# Designing a nanobody against a DUF3015 domain-containing protein

Target, a DUF3015 domain-containing protein from Solimonas sp. K1W22B-7: MLLLAYTPLSMACRYTPNSYVETDLQVRQLTVEGMEQRLALLQSGADTGALSRDESTQAKVQAVFNSQGCTAAQHHNYAARNAKLIADWYAAHVEQQRRRDDIAQRFTFFSNQLSQAAR

Starting nanobody, numbered sequentially along its chain: QVQLVESGGGLVQAGGSLRLSCAASGYTSRIFVMGWFRQAPGKEREGVAAMIISSGVTLYADSVKGRFTISRDKGKNTVYLQMDSLKPEDTATYYCAAAVFKGSRSLERQWGQGTQVTVSS

A model of the two together, with the target as the first chain:
Amino acid sequence: MLLLAYTPLSMACRYTPNSYVETDLQVRQLTVEGMEQRLALLQSGADTGALSRDESTQAKVQAVFNSQGCTAAQHHNYAARNAKLIADWYAAHVEQQRRRDDIAQRFTFFSNQLSQAAR
Amino acid sequence: QVQLVESGGGLVQAGGSLRLSCAASGYTSRIFVMGWFRQAPGKEREGVAAMIISSGVTLYADSVKGRFTISRDKGKNTVYLQMDSLKPEDTATYYCAAAVFKGSRSLERQWGQGTQVTVSS
């Protein structure tokens, strides 16, 4: 019923491999930054009350998708439908491949640190 | 090993300001976060403000937001706590603290000696 309320004018999601990758890496970077901040909160407030940050990672990620006129679902669907095209794009763009790998390394590191802090 | 030295504490009237400094020395390239804790007599030690050293992102306790500001010098070896609009309830010993990476798997916390802040009414 409410689907007819959407205006597709300026909000149409129109990824290219380049704009998809840039959005995806920006989202992954924000996720890792949120994990880093969560670890810093644990280190800085372990004895008493919580320190806090200004804006949630979820809100920042939503804003990135909105800036492209895309939803998270459309983003994931593009990735699923275009897996080969994205892989070929990365193979041709070594600098962005390095950026992706660096973010992935940081994700693994902070994930492990947060796991240890939860014990 | 990282060593932390605080300075800048003292006695001030309510509504006044103080600026604390914390100088880090030693293997400072391994510092993840630096910040400030405080402890008043009969109370538990509490976090006040912190900065993630690599990014400069700041974190604050709700009780000090808008009144206290954490900052650092260009060398990133000294952090400051600017304390404005001080209240008697801010009276405490203030400790600089750093979380420091030890190898790839652990963080260790280092503490300064503490500096007294007394806010009179």

All structures and binding effects here are computed predictions, not measurements.

## Design 1: F to Y at position 101, R to T at position 105

In the binder's CDR3, F101 packs against target F109, and R105 makes a backbone hydrogen bond with target Q113. Together, the substitutions are predicted to help binding, and this design becomes the current lead.

Y101 and T105 preserve both interactions, as expected for a retained ring and a backbone bond, while binder L107 now also reaches target F109. That extra packing may help, but neither substitution can be credited alone.

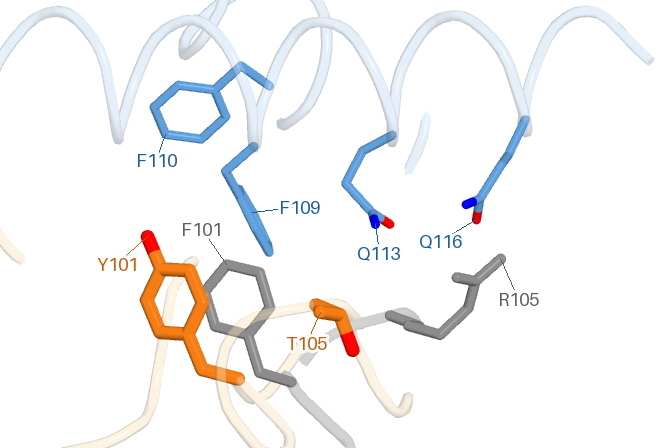
R to T at position 105 and F to Y at position 101 near target F109, F110 and Q113, with old side chains gray, new ones orange and target residues blue. Throughout, dashed lines are the polar contacts of just the one model drawn; the text follows the consensus of the predictions, so the two can differ.

## Design 2: F to W at position 32

Binder F32, in CDR1, rests on target E36, L39, A40 and F110. With tryptophan here, the binder ends up binding worse in the prediction, so the current lead stays.

W32 keeps those partners and adds a hydrogen bond to E36, and binder L107 gains target Q113. However, binder V33, A99 and L107 lose target A40, Q43 and L39, respectively. The larger ring may unsettle its neighbors.

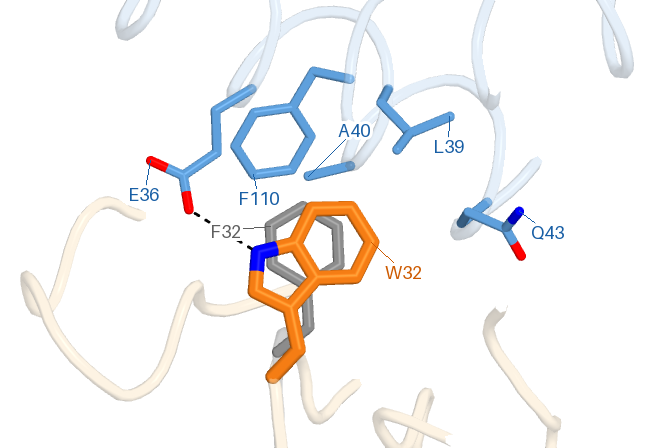
F to W at position 32, with target E36, L39, A40, Q43 and F110.

## Design 3: L to E at positions 59 and 107, Y to W at position 101, T to S at position 105

Binder L59, in CDR2, covers target A40 and L41. Binder Y101 meets target F109, T105 bonds to Q113, and L107 lies against L39, Q43 and F109. The variant shows greatly reduced predicted binding and is dropped.

No reliable pose emerges. Placing charged glutamates against largely nonpolar surfaces is a plausible cause, though the other substitutions may contribute.

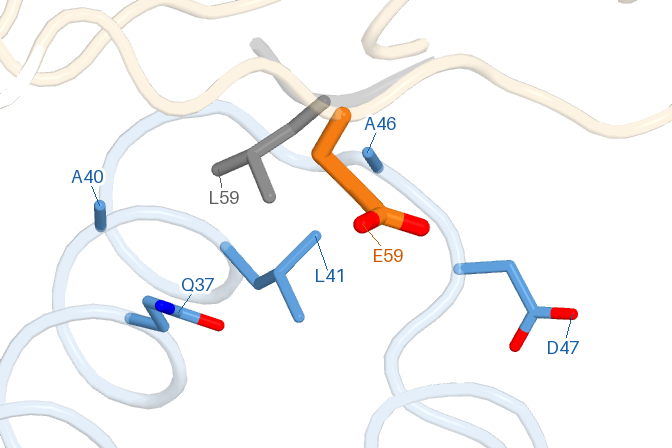
L to E at position 59, overlaid on the earlier pose, with target Q37, A40, L41, A46 and D47.

## Design 4: V to M at position 33

Binder V33, in CDR1, touches target A40. With methionine in its place, binding would probably be compromised, so valine stays.

M33 reaches both A40 and S44 on the target, but binder A99 loses target Q43, as in design 2. The longer side chain may gain its contact at a neighbor's expense.

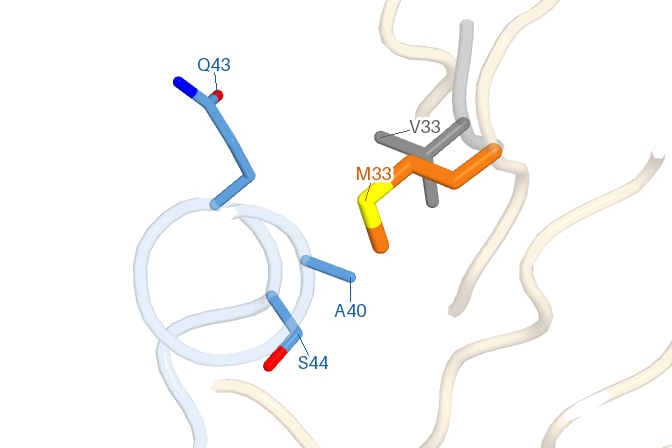
V to M at position 33, with target A40, Q43 and S44.

## Design 5: F to N at position 32

Binder F32 spans target E36, L39, A40 and F110. The predicted consequence of asparagine here is severely weakened binding, and the current lead is unchanged.

The binder has no dependable placement. This single substitution suggests that a small polar amide cannot replace a broad ring over the target's leucine, alanine and phenylalanine.

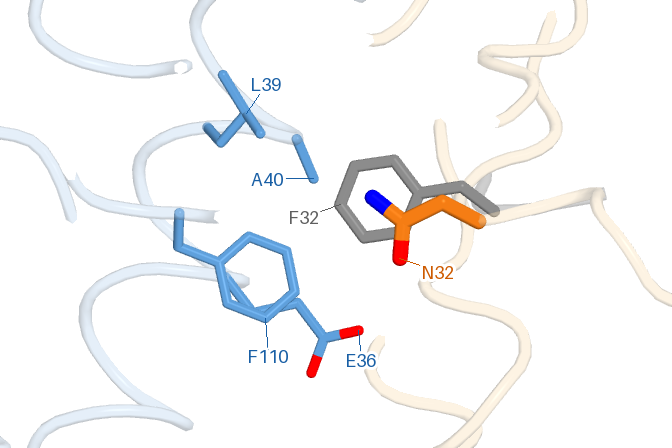
F to N at position 32, with target E36, L39, A40 and F110.

## Design 6: A to P at position 99

Consider proline in place of binder A99, which sits early in CDR3 against target Q43. It is predicted to hurt binding and is not kept.

The pose becomes uncertain. Proline restricts the backbone and lacks an amide hydrogen, so it may distort the base of the loop.

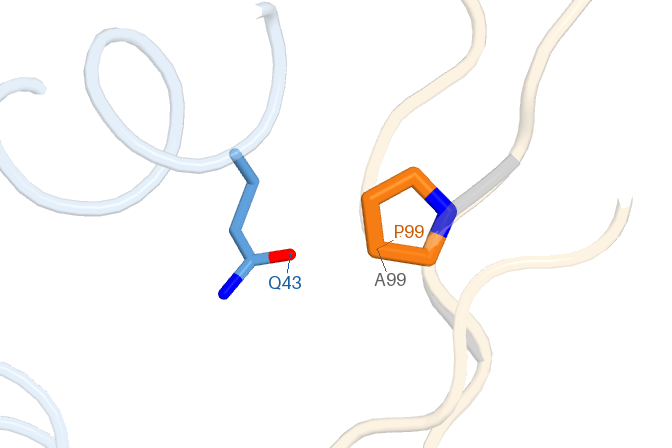
A to P at position 99, with target Q43.

## Design 7: I to N at position 52, S to H at position 106

Binder I52, in CDR2, packs against target E36, Q37 and A40, while S106 only grazes target F109 and Q113. With both substitutions, the binder ends up far worse in modelled binding, and neither is kept.

No convincing complex forms. Losing isoleucine's nonpolar packing seems the likelier cause, but histidine's bulk cannot be excluded.

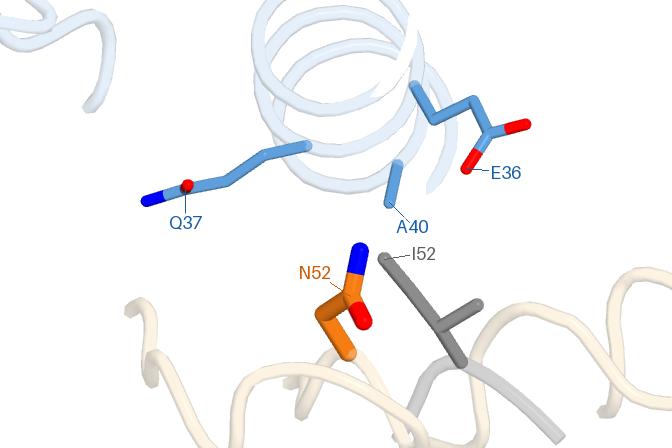
I to N at position 52, with target E36, Q37 and A40.

## Design 8: F to W at position 32, S to N at position 54, S to Y at position 106, L to Y at position 107

Binder F32 occupies the patch around target L39 and F110, and S54 skims target E36. Binder S106 brushes target F109 and Q113, while L107 contacts L39, Q43 and F109. This variant shows sharply reduced predicted binding, leaving the current lead in place.

Its position on the target is unresolved. W32 alone retains a pose, so the additional substitutions probably matter, perhaps because adjacent tyrosines crowd CDR3.

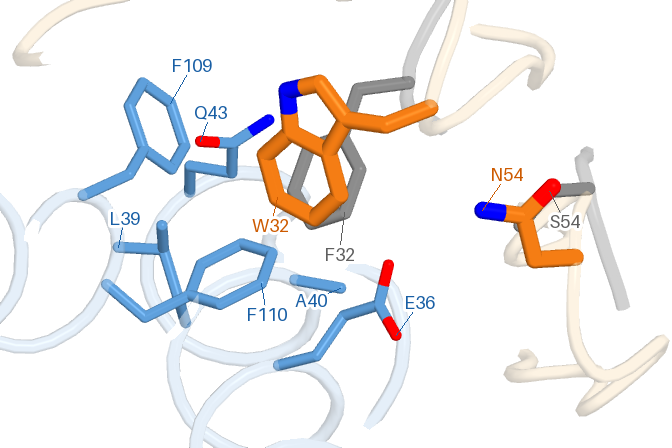
F to W at position 32 and S to N at position 54, with target E36, L39, A40, Q43, F109 and F110.

## Design 9: F to D at position 32, V to N at position 33, A to H at position 99, T to H at position 105

Binder F32 and V33 share target A40, with F32 also covering E36, L39 and F110. Binder A99 touches target Q43, and T105 bonds to Q113. With these substitutions, binding would probably be badly compromised, so they are discarded.

There is no trustworthy pose. Aspartate removes the ring and would bring negative charge near target E36, which could suffice, although its effect is not isolated.

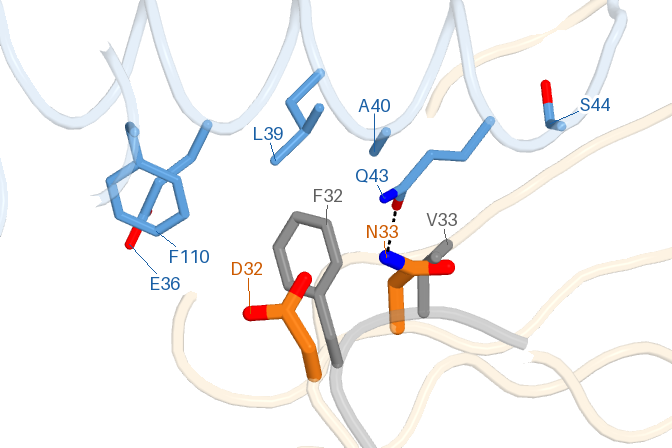
F to D at position 32 and V to N at position 33, with target E36, L39, A40, Q43, S44 and F110.

## Design 10: L to F at position 59

Binder L59 lies over target A40 and L41. The computed consequence of phenylalanine here is strengthened binding, and this design becomes the current lead.

F59 holds both contacts and extends to target Q37. Its broader nonpolar face probably covers more of this helix, and the gain belongs to this substitution alone.

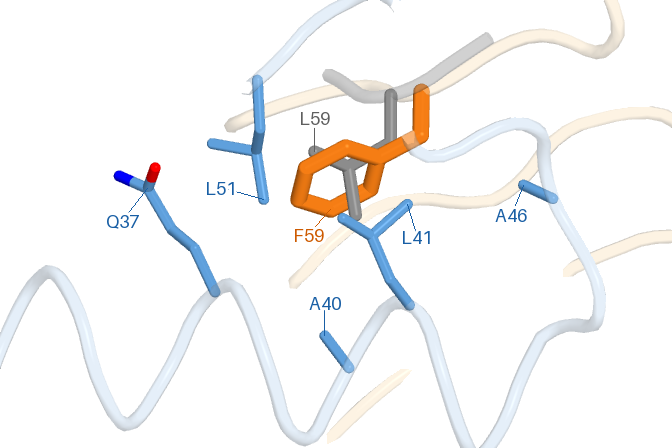
L to F at position 59, with target Q37, A40, L41, A46 and L51.

## Design 11: F to W at position 32, A to S at position 50, A to I at position 99, S to R at position 104

Here binder F32 covers target E36, L39, A40 and F110, and A99 meets Q43. Binder A50 and S104 lightly brush target S44 and F109, respectively. The combination is predicted to help binding and becomes the current lead.

W32 keeps the packing and hydrogen-bonds to E36, I99 contacts Q43, and S50 and R104 remain marginal. Binder L107 exchanges target L39 and Q43 for Q113, and V33 loses target A40.

Tryptophan alone lowers predicted binding in design 2, so context seems to matter. Isoleucine may preserve the Q43 contact that alanine loses there, but F59 is also present now, and no variant separates these effects.

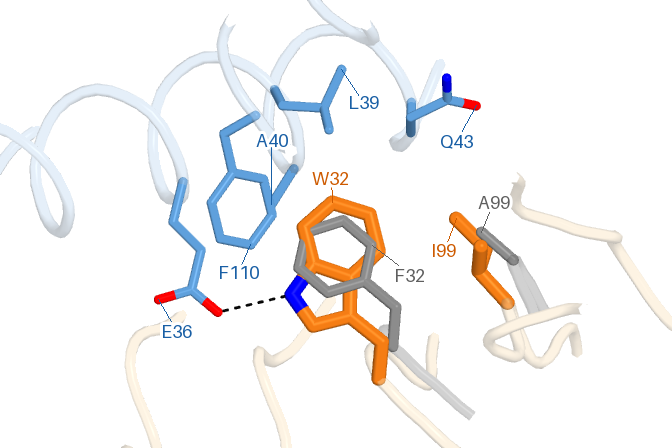
F to W at position 32 and A to I at position 99, with target E36, L39, A40, Q43 and F110.

## Design 12: I to L at position 52, T to V at position 105, L to R at position 107, R to M at position 109

Binder I52 contacts target E36, Q37 and A40, T105 bonds to Q113, and L107 rests on F109 and Q113. Binder R109 hydrogen-bonds to target Q43, including its backbone. The binder ends up with much poorer predicted binding, so the current lead stands.

No clear pose remains. Methionine cannot reproduce arginine's hydrogen bonds, and arginine at 107 puts charge into a packing site, so either could contribute.

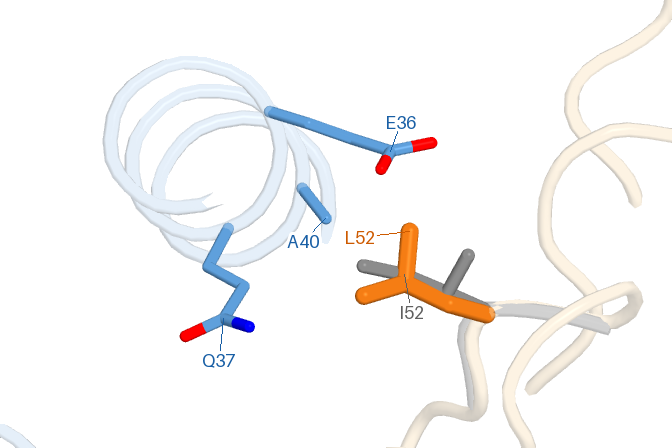
I to L at position 52, overlaid on the earlier pose, with target E36, Q37 and A40.

## Design 13: Y to S at position 101, S to A at position 106

Binder Y101 leans on target F109, while S106 makes only glancing contact with F109 and Q113. The variant shows reduced modelled binding and is set aside.

S101 has no consistent target partner, whereas A106 grazes the same residues as before. Loss of the packing between aromatic rings is the likely explanation.

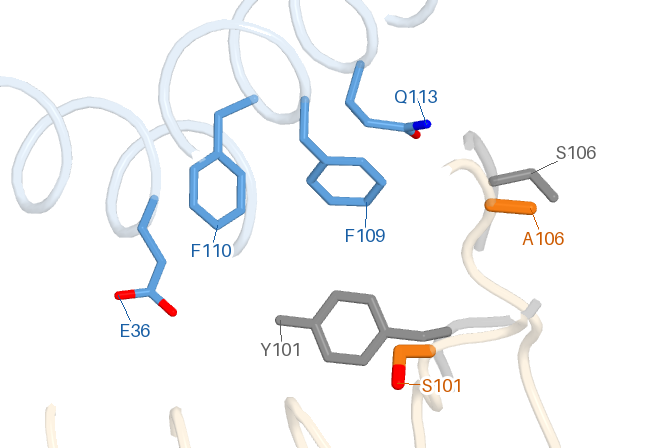
Y to S at position 101 and S to A at position 106, with target E36, F109, F110 and Q113.

## Design 14: W to V at position 32, V to T at position 57, S to P at position 106, L to H at position 107

Binder W32 bonds to target E36 and covers L39, A40 and F110, while V57 touches Q37. Binder S106 skims target F109 and Q113, where L107 packs. With these substitutions, binding would probably be heavily compromised, and none carries forward.

The complex is poorly defined. Valine is nonpolar but probably too small to replace the ring, and proline may also bend CDR3.

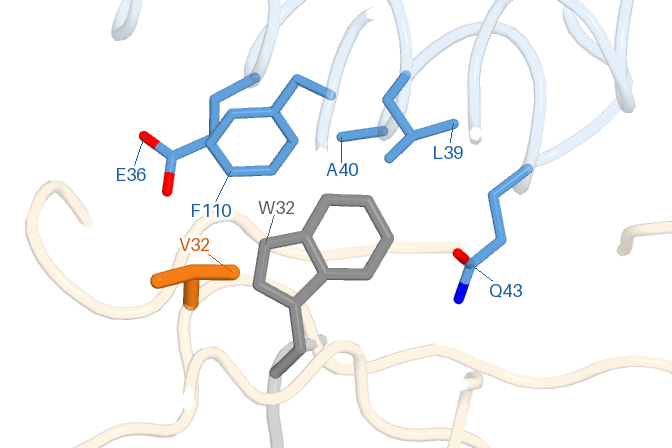
W to V at position 32, with target E36, L39, A40, Q43 and F110.

## Design 15: L to P at position 107

Binder L107 sits against target F109 and Q113. The predicted consequence of proline is greatly weakened binding, so leucine stays.

P107 touches target Q43 instead. Binder W32 gains Q43 but loses target F110, and binder R109 loses one hydrogen bond to Q43, though S50 gains one to target S44. Proline apparently loosens the hold on the target's F109 to Q113 stretch, and the new contacts do not compensate.

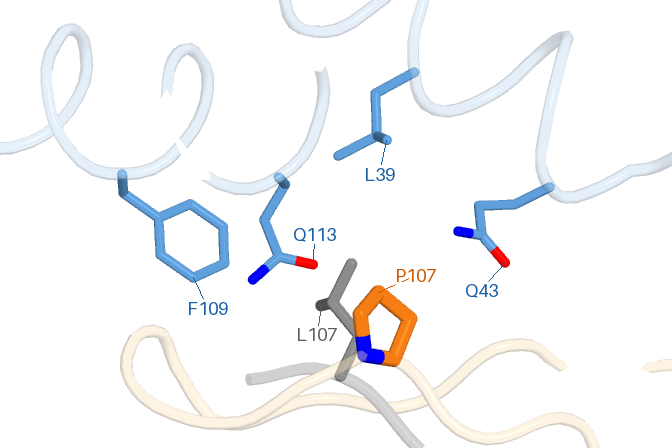
L to P at position 107, with target L39, Q43, F109 and Q113.

## Design 16: F to Y at position 59, I to L at position 99, Y to F at position 101, L to P at position 107

Now take binder F59 on target Q37, A40 and L41, I99 on Q43, Y101 on F109, and L107 on F109 and Q113. Replacing them together is predicted to hurt binding severely, and the current lead remains.

No credible pose appears. P107 is very damaging alone, so this result says little about the conservative substitutions accompanying it.

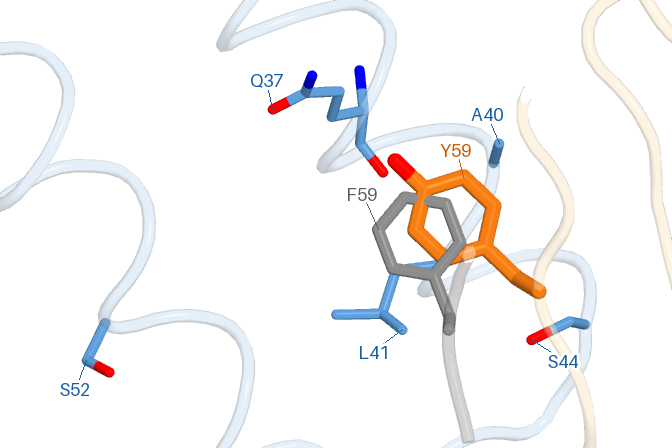
F to Y at position 59, with target Q37, A40, L41, S44 and S52.

## Design 17: W to V at position 32, S to I at position 50, I to L at position 99, S to M at position 106

Binder W32 engages target E36, L39, A40 and F110, and I99 meets Q43. Binder S50 grazes target S44, and S106 grazes F109 and Q113. The binder ends up binding far worse in the prediction, and the design is dropped.

The pose is again unreliable, as with every nonaromatic residue tried at position 32. Larger side chains at 50 and 106 may also crowd the interface.

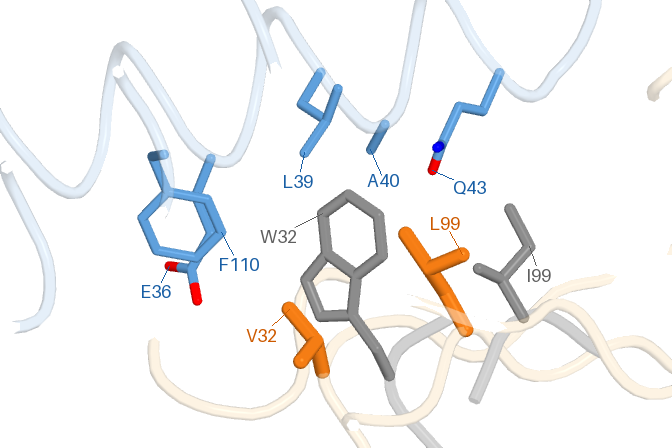
W to V at position 32 and I to L at position 99, with target E36, L39, A40, Q43 and F110.

## What this target wants from a binder

Design 11, which inherits the substitutions of designs 1 and 10, is the best overall: QVQLVESGGGLVQAGGSLRLSCAASGYTSRIWVMGWFRQAPGKEREGVASMIISSGVTFYADSVKGRFTISRDKGKNTVYLQMDSLKPEDTATYYCAAIVYKGRTSLERQWGQGTQVTVSS

Its predicted binding is far better than that of the starting nanobody, with moderate confidence in the interface.

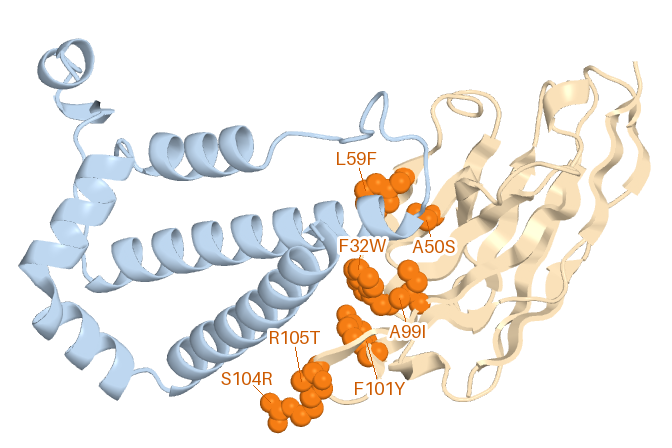
The final complex, with the target pale blue, the binder pale orange and side chains that differ from the start as orange spheres.

The predictions favor aromatic and other nonpolar side chains against two helical stretches of the target, E36 to S44 and F109 to Q113. Binder position 32 bridges them and appears to need a large ring: phenylalanine, or tryptophan in the context of design 11. Position 59 favors phenylalanine over target Q37, A40 and L41, and position 101 favors a ring against target F109.

Binder I52, V57, I99 and L107 supply aliphatic packing, while R109 hydrogen-bonds to target Q43 and T105 makes a backbone bond with Q113. In the framework, binder F37 and G47 meet target G45, and binder D62 lies near target D47, a possible repulsion that remains untested.

The predictions argue against small or polar residues at binder position 32, methionine at 33, and proline at 99 or 107. Polar or charged replacements at 52, 59 and 107 also look unfavorable, though that evidence comes only from combined substitutions.